Substitutions in a nanobody against a HicB-like antitoxin

The target was a bacterial HicB-like antitoxin domain-containing protein.

Target sequence: MLQYHVGFYMPRGEDRMVVAEVLDFPGVVSQGFDLADARAMIASALEDMAESYLEGGRPLPPPSATATDPEADLVELIPLSVATGVMRPDPARPTSTKR

Starting nanobody, numbered sequentially along the chain: EVQLVESGGGLVQPGGSLRLSCAASGRTFGLVHLAWYRQAPGKGRELVAGIHSNGILNYADSVKGRFTISRDNAKNTLYLQMNSLRPEDTAVYYCVAGYWNEGALRGLPGSIIEYWGQGTLVTVSS

This is the structural model for those sequences.
Amino acid sequence: MLQYHVGFYMPRGEDRMVVAEVLDFPGVVSQGFDLADARAMIASALEDMAESYLEGGRPLPPPSATATDPEADLVELIPLSVATGVMRPDPARPTSTKR
Amino acid sequence: EVQLVESGGGLVQPGGSLRLSCAASGRTFGLVHLAWYRQAPGKGRELVAGIHSNGILNYADSVKGRFTISRDNAKNTLYLQMNSLRPEDTAVYYCVAGYWNEGALRGLPGSIIEYWGQGTLVTVSS
């Protein structure tokens, strides 16, 4: 399990969105309507980007133990599970088609 | 280029319901989010509810459990079902659509272009 650092930037001035960026994985950026929304959005963006790397045969950027940004209002660790040799989830998943 | 047309506003008594609609046209790709904002007299615009292109929802605390945002991708239409309306819900309601700005760097100011409708007035009064 890899862990990356996410910086969150609260809205200032006329901005309305919380911006999130994975500091140790360049290009993974998202936004949310508030902090909780931004957490969900950046987690999804990280998973999508990592999947794209692996499908292209590229190694993931190594996480940095010292990743930080003094301009971030909050920095959190976010986990990423890596599936090697198989780019897609196992199709044998629980059925949940009825509630 | 993108046009947003709200409808469904009107006068309703406290405890009543309304359904707002927003028809979007002009651009079919690059959508980031859809949202409803409202502006009461003398106040700033505030988020009511939002839906991201990946389906993640967000509601203002003041409307949770009373309002439901939804979209119909086939009709390119955003809805807001408003139940248990209160006088403090009186406002002009705006539909907002955000799109990626393909010519801008991601994560910088201006990376998302937002379009706003003209607004539809909702009045909750006896």

All structures and binding effects here were computed, so experiments might show something different.

1. The first design changed binder Val32 to Gln and Asn54 to Arg. In CDR1, Val32 had packed against target Gln31; in CDR2, Asn54 had grazed target Met41. The pair ranked worse than the starting nanobody, which remained the baseline. No reliable pose emerged, and neither substitution could be blamed alone.

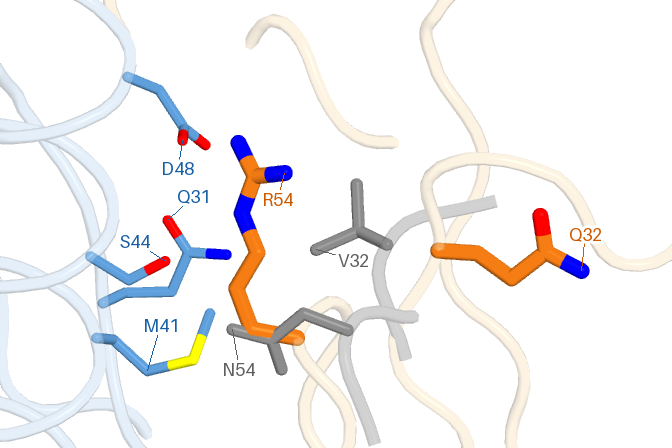
Val32 to Gln and Asn54 to Arg overlaid on the baseline pose, with old side chains gray, new ones orange, and target residues, including Gln31 and Met41, blue. Only one of the repeated predictions is pictured each time, with dashes for its possible hydrogen bonds; some don't hold up in repeat predictions, and the text doesn't count them.

2. Binder Asn54, at the edge of target Met41, was changed to Lys alone. Predicted affinity was lower. The binding geometry was uncertain, but a long, positive side chain may have fitted poorly here.

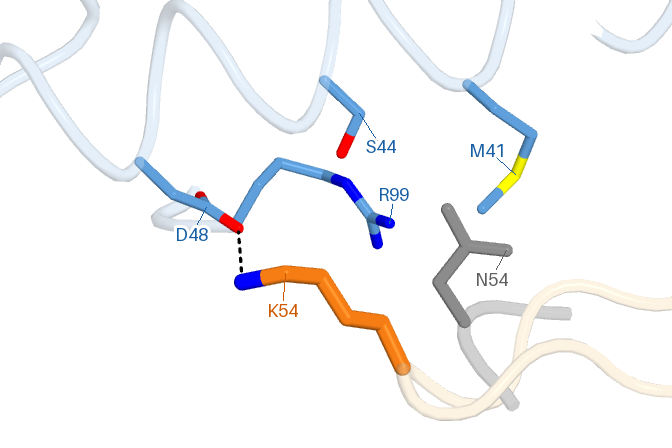
Asn54 to Lys, with target Met41, Ser44, Asp48 and Arg99.

3. Leu57 to Asp altered a CDR2 residue with no consistent target contact. The design was predicted to bind worse. It could not be placed with confidence, and contacts did not explain the decline.

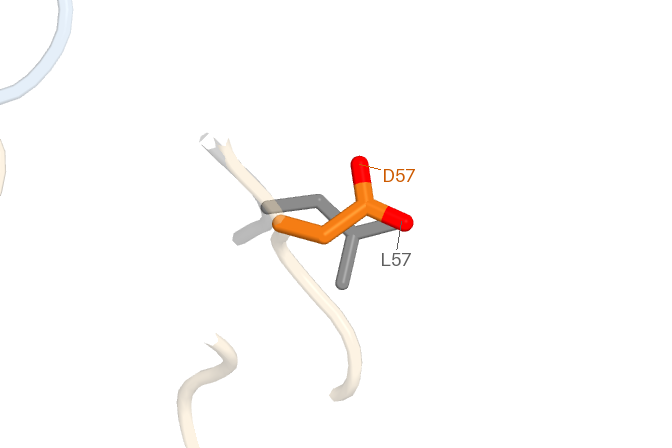
Leu57 to Asp overlaid on the baseline pose, with no target residue nearby.

4. Leu105 to Thr and Leu108 to Gly replaced two CDR3 residues, neither in steady contact with the target. This design ranked better and became the baseline. Thr105 stayed unengaged, while Gly108 brushed target Tyr9 and Val19. Binder Arg106 gained salt bridges to target Glu21 and Asp69, although binder Asn58 lost its packing on target Asp37 and binder Glu114 approached the like-charged target Asp15. The smaller residues may together have let the loop settle against the acidic patch.

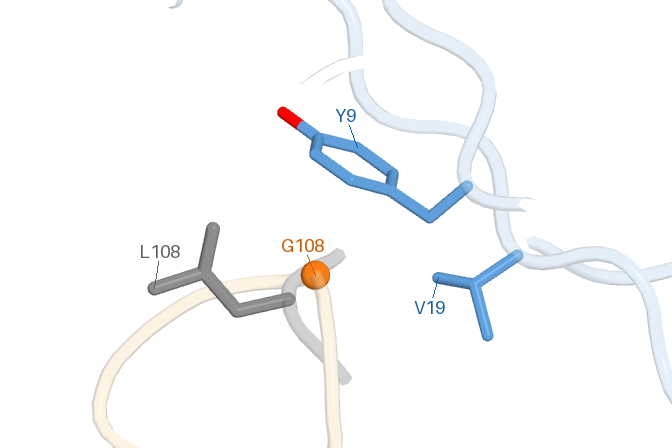
Leu108 to Gly, with the old binder overlaid on the new pose beside target Tyr9 and Val19.

5. His52 to Trp was combined with Asn54 to Val in CDR2. His52 had hydrogen-bonded to target Gln31 and Asp37 and packed against Gln31, Phe33 and Met41; binder Asn54 had only skimmed that methionine. By the model, the design was far less likely to bind. No dependable pose was found. Tryptophan may have been too bulky, though valine could also have contributed.

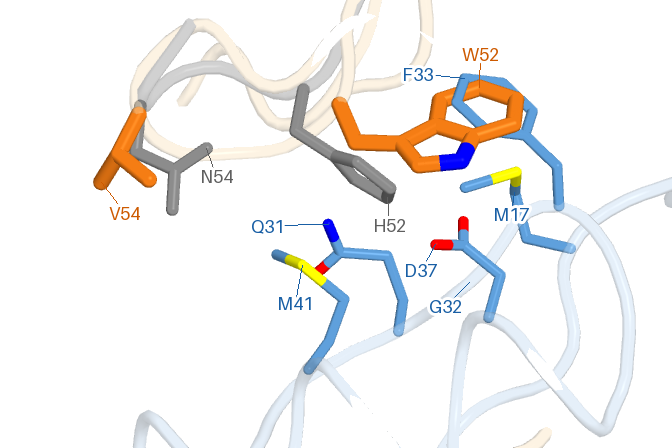
His52 to Trp and Asn54 to Val overlaid on the baseline pose, with target Gln31, Phe33, Asp37 and Met41.

6. Arg106 to Thr and Glu114 to Val changed two charged CDR3 residues. The arginine had paired with target Glu21 and Asp69, while the glutamate had rested against target Arg16 and hydrogen-bonded to its backbone. Predicted affinity was far lower. The complex was not confidently modelled, but losing these polar contacts plausibly outweighed any relief of repulsion near target Asp15.

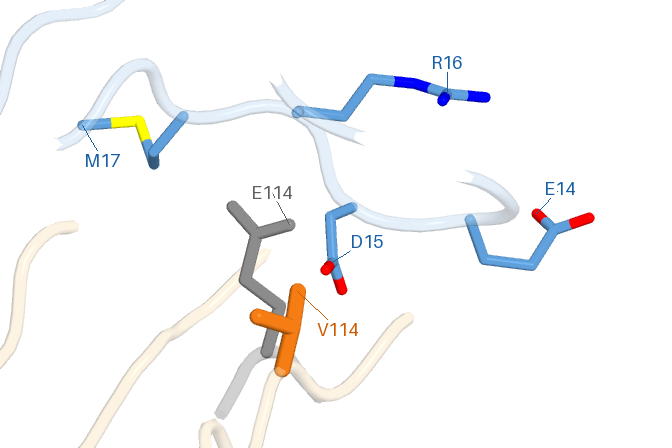
Glu114 to Val overlaid on the baseline pose, with target Asp15, Arg16 and Met17.

7. Gly107 to Pro replaced a CDR3 residue that had lightly touched target Val19, Glu21 and Val29. The design was expected to be a stronger binder and became the baseline. Proline packed against target Glu21 and Val29, and binder Ser111 and Ile112 gained packing on target Val19 and Met17, respectively. Binder Glu114 also no longer sat close to target Asp15. The ring probably added contact surface and stiffened the loop.

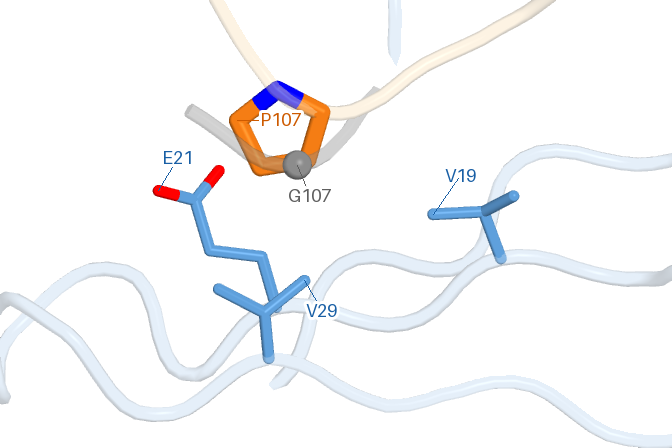
Gly107 to Pro, with target Val19, Glu21 and Val29.

8. Gly50 to Ala in CDR2 accompanied Ile112 to Pro in CDR3. The glycine had just reached target Phe33, and the isoleucine had lain against target Met17, Val19 and Gln31. The pair ranked far worse and gave no trustworthy pose. Proline might have distorted the backbone, or alanine might have crowded target Phe33.

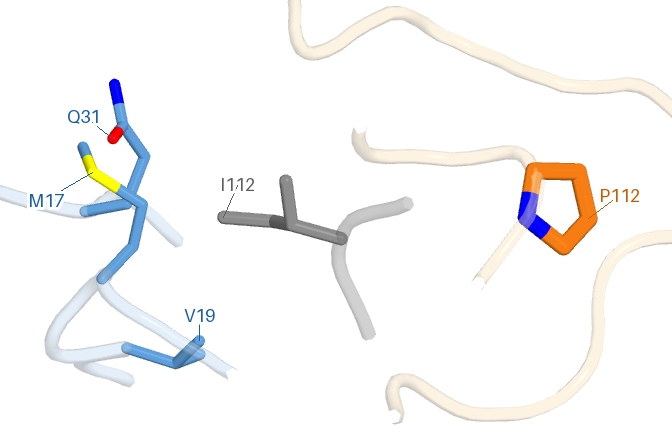
Ile112 to Pro overlaid on the baseline pose, with target Met17, Val19 and Gln31.

9. Binder Gly50 to Ala, beside target Phe33, was next paired with binder Pro107 to Thr, where the ring had contacted target Glu21 and Val29. Binding was predicted to be far worse, and the pose was unresolved. Ala50 was common to this design and the previous one, which suggested little room there, but it was never tested alone.

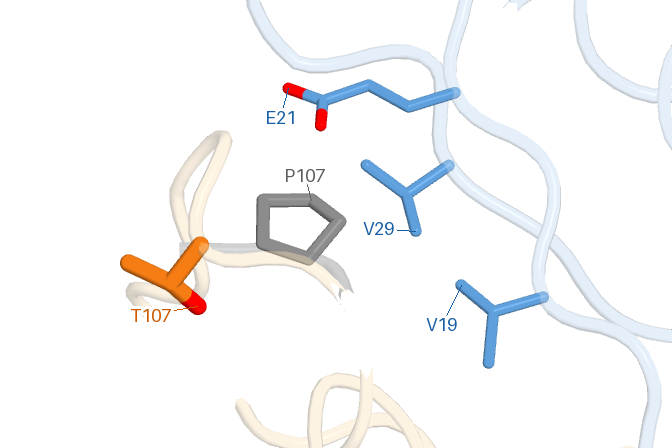
Pro107 to Thr, with target Val19, Glu21 and Val29.

10. His52 to Arg changed only the binder histidine that bonded to target Gln31 and Asp37 and leaned on Phe33 and Met41. The result was expected to be a far weaker binder. No reliable structure was obtained. Although arginine could in principle pair with aspartate, the site seemed to prefer a compact ring.

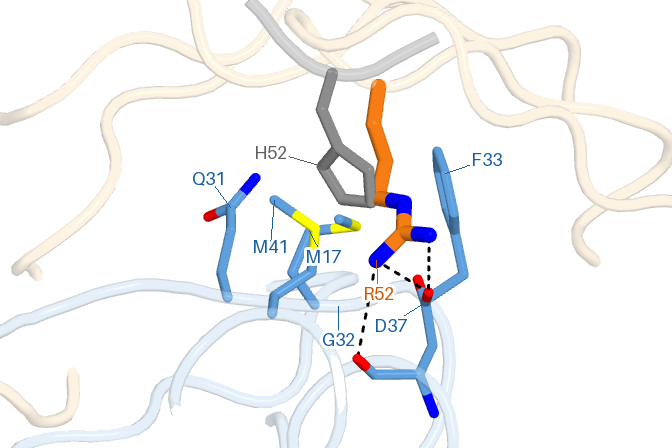
His52 to Arg, with target Gln31, Phe33, Asp37 and Met41.

11. Phe29 to Ser, at a CDR1 position without lasting target contact, was combined with binder His52 to Tyr, where histidine had bridged target Gln31 and Asp37. This design ranked worse. Tyrosine packed broadly and hydrogen-bonded to target Asp37 and the Phe33 backbone, but not to Gln31. CDR3 contacts also shifted, with binder Pro107 trading target Val29 for Tyr9. The missing hydrogen bond may have mattered, as might a structural role for binder Phe29.

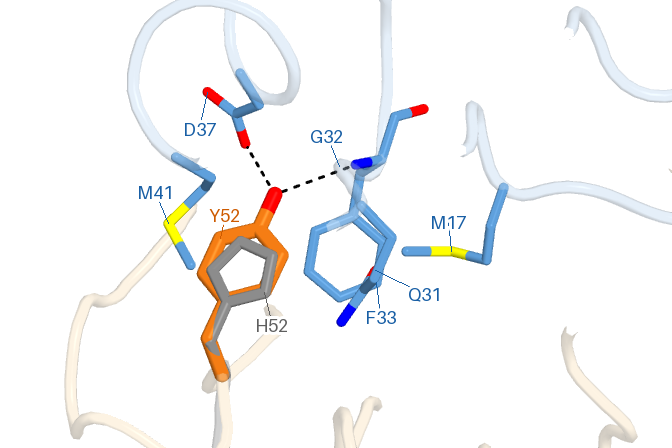
His52 to Tyr, with target Gln31, Gly32, Phe33, Asp37 and Met41.

12. In CDR3, Arg106 was changed to Ser and Gly108 to Glu. The former had held a salt bridge to target Asp69, and the latter had grazed target Tyr9 and Val19. Predicted affinity fell sharply. Ser106 found no steady partner, Glu108 scarcely reached target Val19, and binder Asn58 lost its hydrogen bond to target Asp37. A more negative loop probably suited this acidic surface poorly.

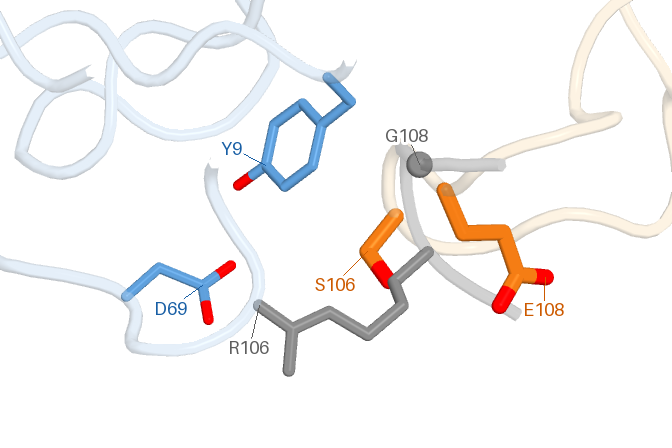
Arg106 to Ser and Gly108 to Glu, with target Tyr9 and Asp69.

13. Binder Arg106, the salt-bridge partner of target Asp69, was changed to Lys. Predicted affinity was about the same, and the baseline kept arginine. Lysine preserved the bridge, suggesting that positive charge mattered more than the group carrying it.

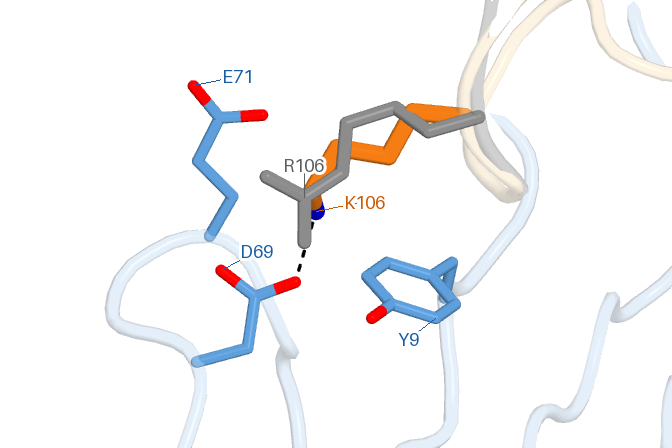
Arg106 to Lys, with target Tyr9, Asp69 and Glu71.

14. Glu114 to Asp shortened a CDR3 side chain that had packed against target Arg16. The design ranked roughly level with the baseline and was not adopted. Aspartate hydrogen-bonded to the target Arg16 backbone but lay near target Asp15, and binder Ser111 lost its packing on target Val19. These effects may have cancelled.

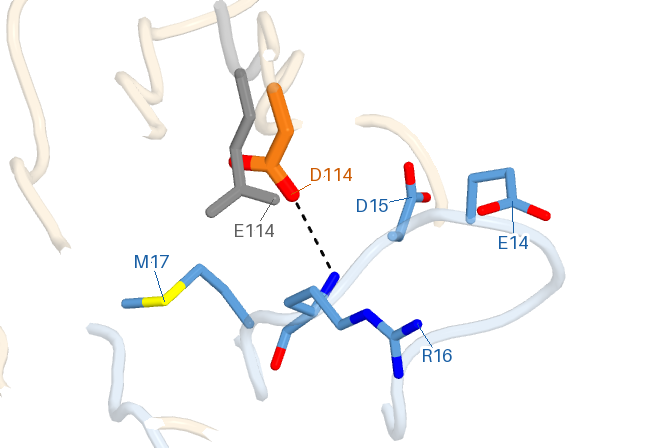
Glu114 to Asp, with target Asp15, Arg16 and Met17.

15. Ala35 to Phe in CDR1 was paired with Asn54 to Gln in CDR2. The alanine had sat against target Phe33, and the asparagine had made marginal contact with target Met41. The model rated binding far less likely and settled on no clear pose. A phenyl ring may have collided with target Phe33, although its effect was not separated from that of glutamine.

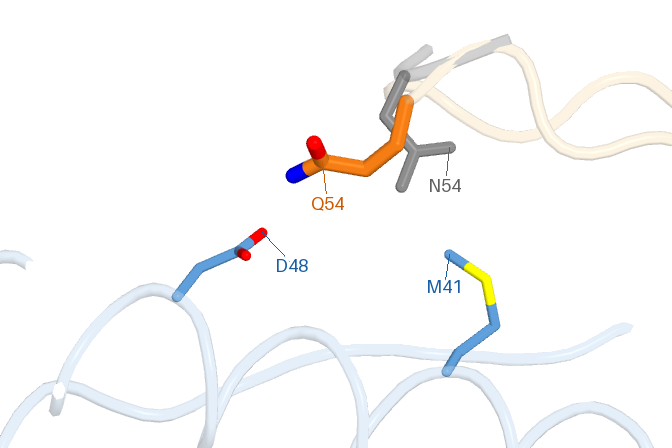
Asn54 to Gln overlaid on the baseline pose, with target Met41 and Asp48.

16. His33 to Ala in CDR1 came with Pro109 to Tyr in CDR3. The histidine had packed against target Met17 and Phe33, and the proline against target Tyr9. Predicted affinity was higher, and both substitutions entered the baseline. Alanine kept both partners, while tyrosine lay against target Arg12. Binder Arg45 gained a salt bridge to target Glu14, though binder Trp100 lost contact with target Ser30 and binder Glu114 again neared target Asp15. Either reduced crowding in CDR1 or the new aromatic contact could have helped.

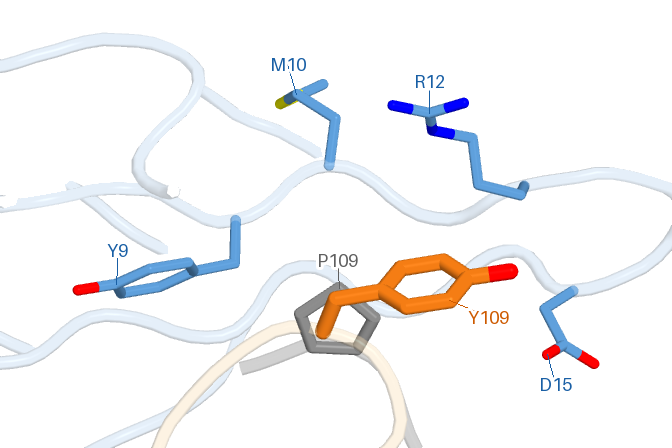
Pro109 to Tyr, with target Tyr9, Met10, Arg12 and Asp15.

17. Ile112 to Tyr replaced the CDR3 residue nestled among target Met17, Val19 and Gln31. The design was predicted to bind far worse. Of those partners, tyrosine kept only Val19, suggesting that its larger, flat ring could not fill the site as the branched side chain had.

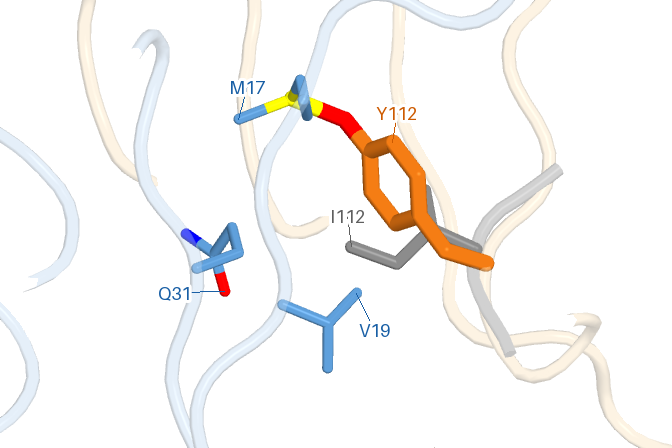
Ile112 to Tyr, with target Met17, Val19 and Gln31.

18. Pro107 to Gly restored the original CDR3 residue where proline had packed against target Glu21 and Val29. This design ranked better and became the baseline. The glycine backbone hydrogen-bonded to target Glu21, which binder Arg106 now also contacted, while binder Ile112 lost its packing on target Met17. Unlike proline, glycine has a backbone NH to donate. Because proline had been favored earlier, the preference probably depended on the intervening substitutions at binder positions 33 and 109.

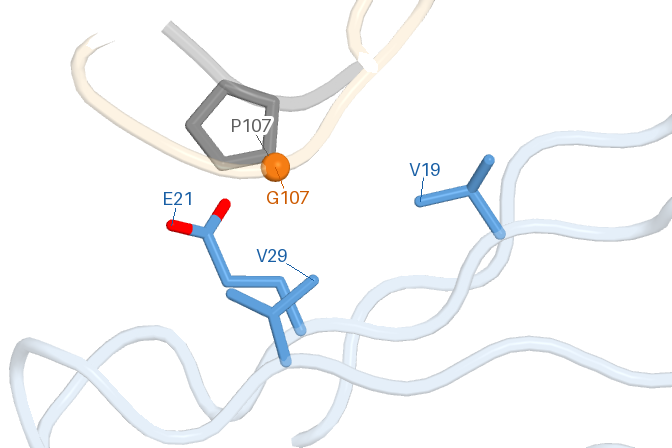
Pro107 to Gly, with target Val19, Glu21 and Val29.

Design 18 was the best overall and ranked far better than the start. It carried His33 to Ala, Leu105 to Thr, Leu108 to Gly and Pro109 to Tyr, and its interface was modelled with confidence.

Final sequence: EVQLVESGGGLVQPGGSLRLSCAASGRTFGLVALAWYRQAPGKGRELVAGIHSNGILNYADSVKGRFTISRDNAKNTLYLQMNSLRPEDTAVYYCVAGYWNEGATRGGYGSIIEYWGQGTLVTVSS

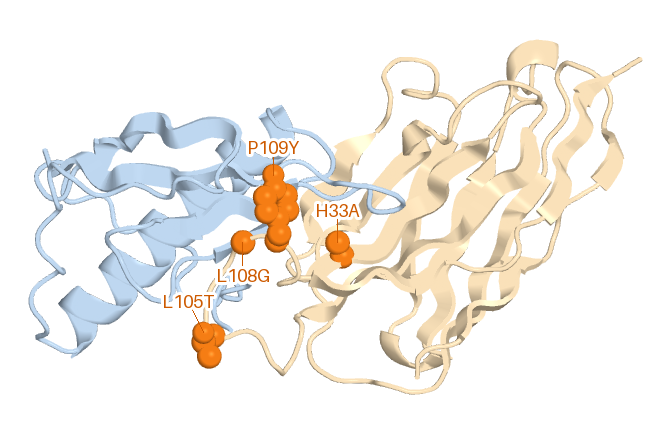
The final complex, with the target pale blue, the binder pale orange and side chains that differ from the start as orange spheres.

The predictions favored a binder that surrounded target Phe33 with small residues at positions 33 and 35, supported by Leu47, His52 and Asn58. Histidine was the preferred residue tried at binder position 52, where it combined packing with hydrogen bonds to target Gln31 and Asp37. Branched, nonpolar binder residues covered the adjoining surface: Val32 and Ile112 met target Gln31, and Ile56 met target Met41.

In CDR3, the predictions favored a positive side chain at 106, facing target Glu21 and Asp69. The best loop also had glycines at 107 and 108 and a tyrosine at 109, which hydrogen-bonded to target Arg12 and Asp73. Binder Tyr37, Arg45, Glu114 and Trp116 held the target loop from Glu14 to Met17. The model disfavored lysine at binder position 54, aspartate at 57, arginine at 52 and tyrosine at 112. Paired substitutions argued, less firmly, against added bulk at 35 or 50, larger rings at 52, proline at 112 and loss of the charge at 106.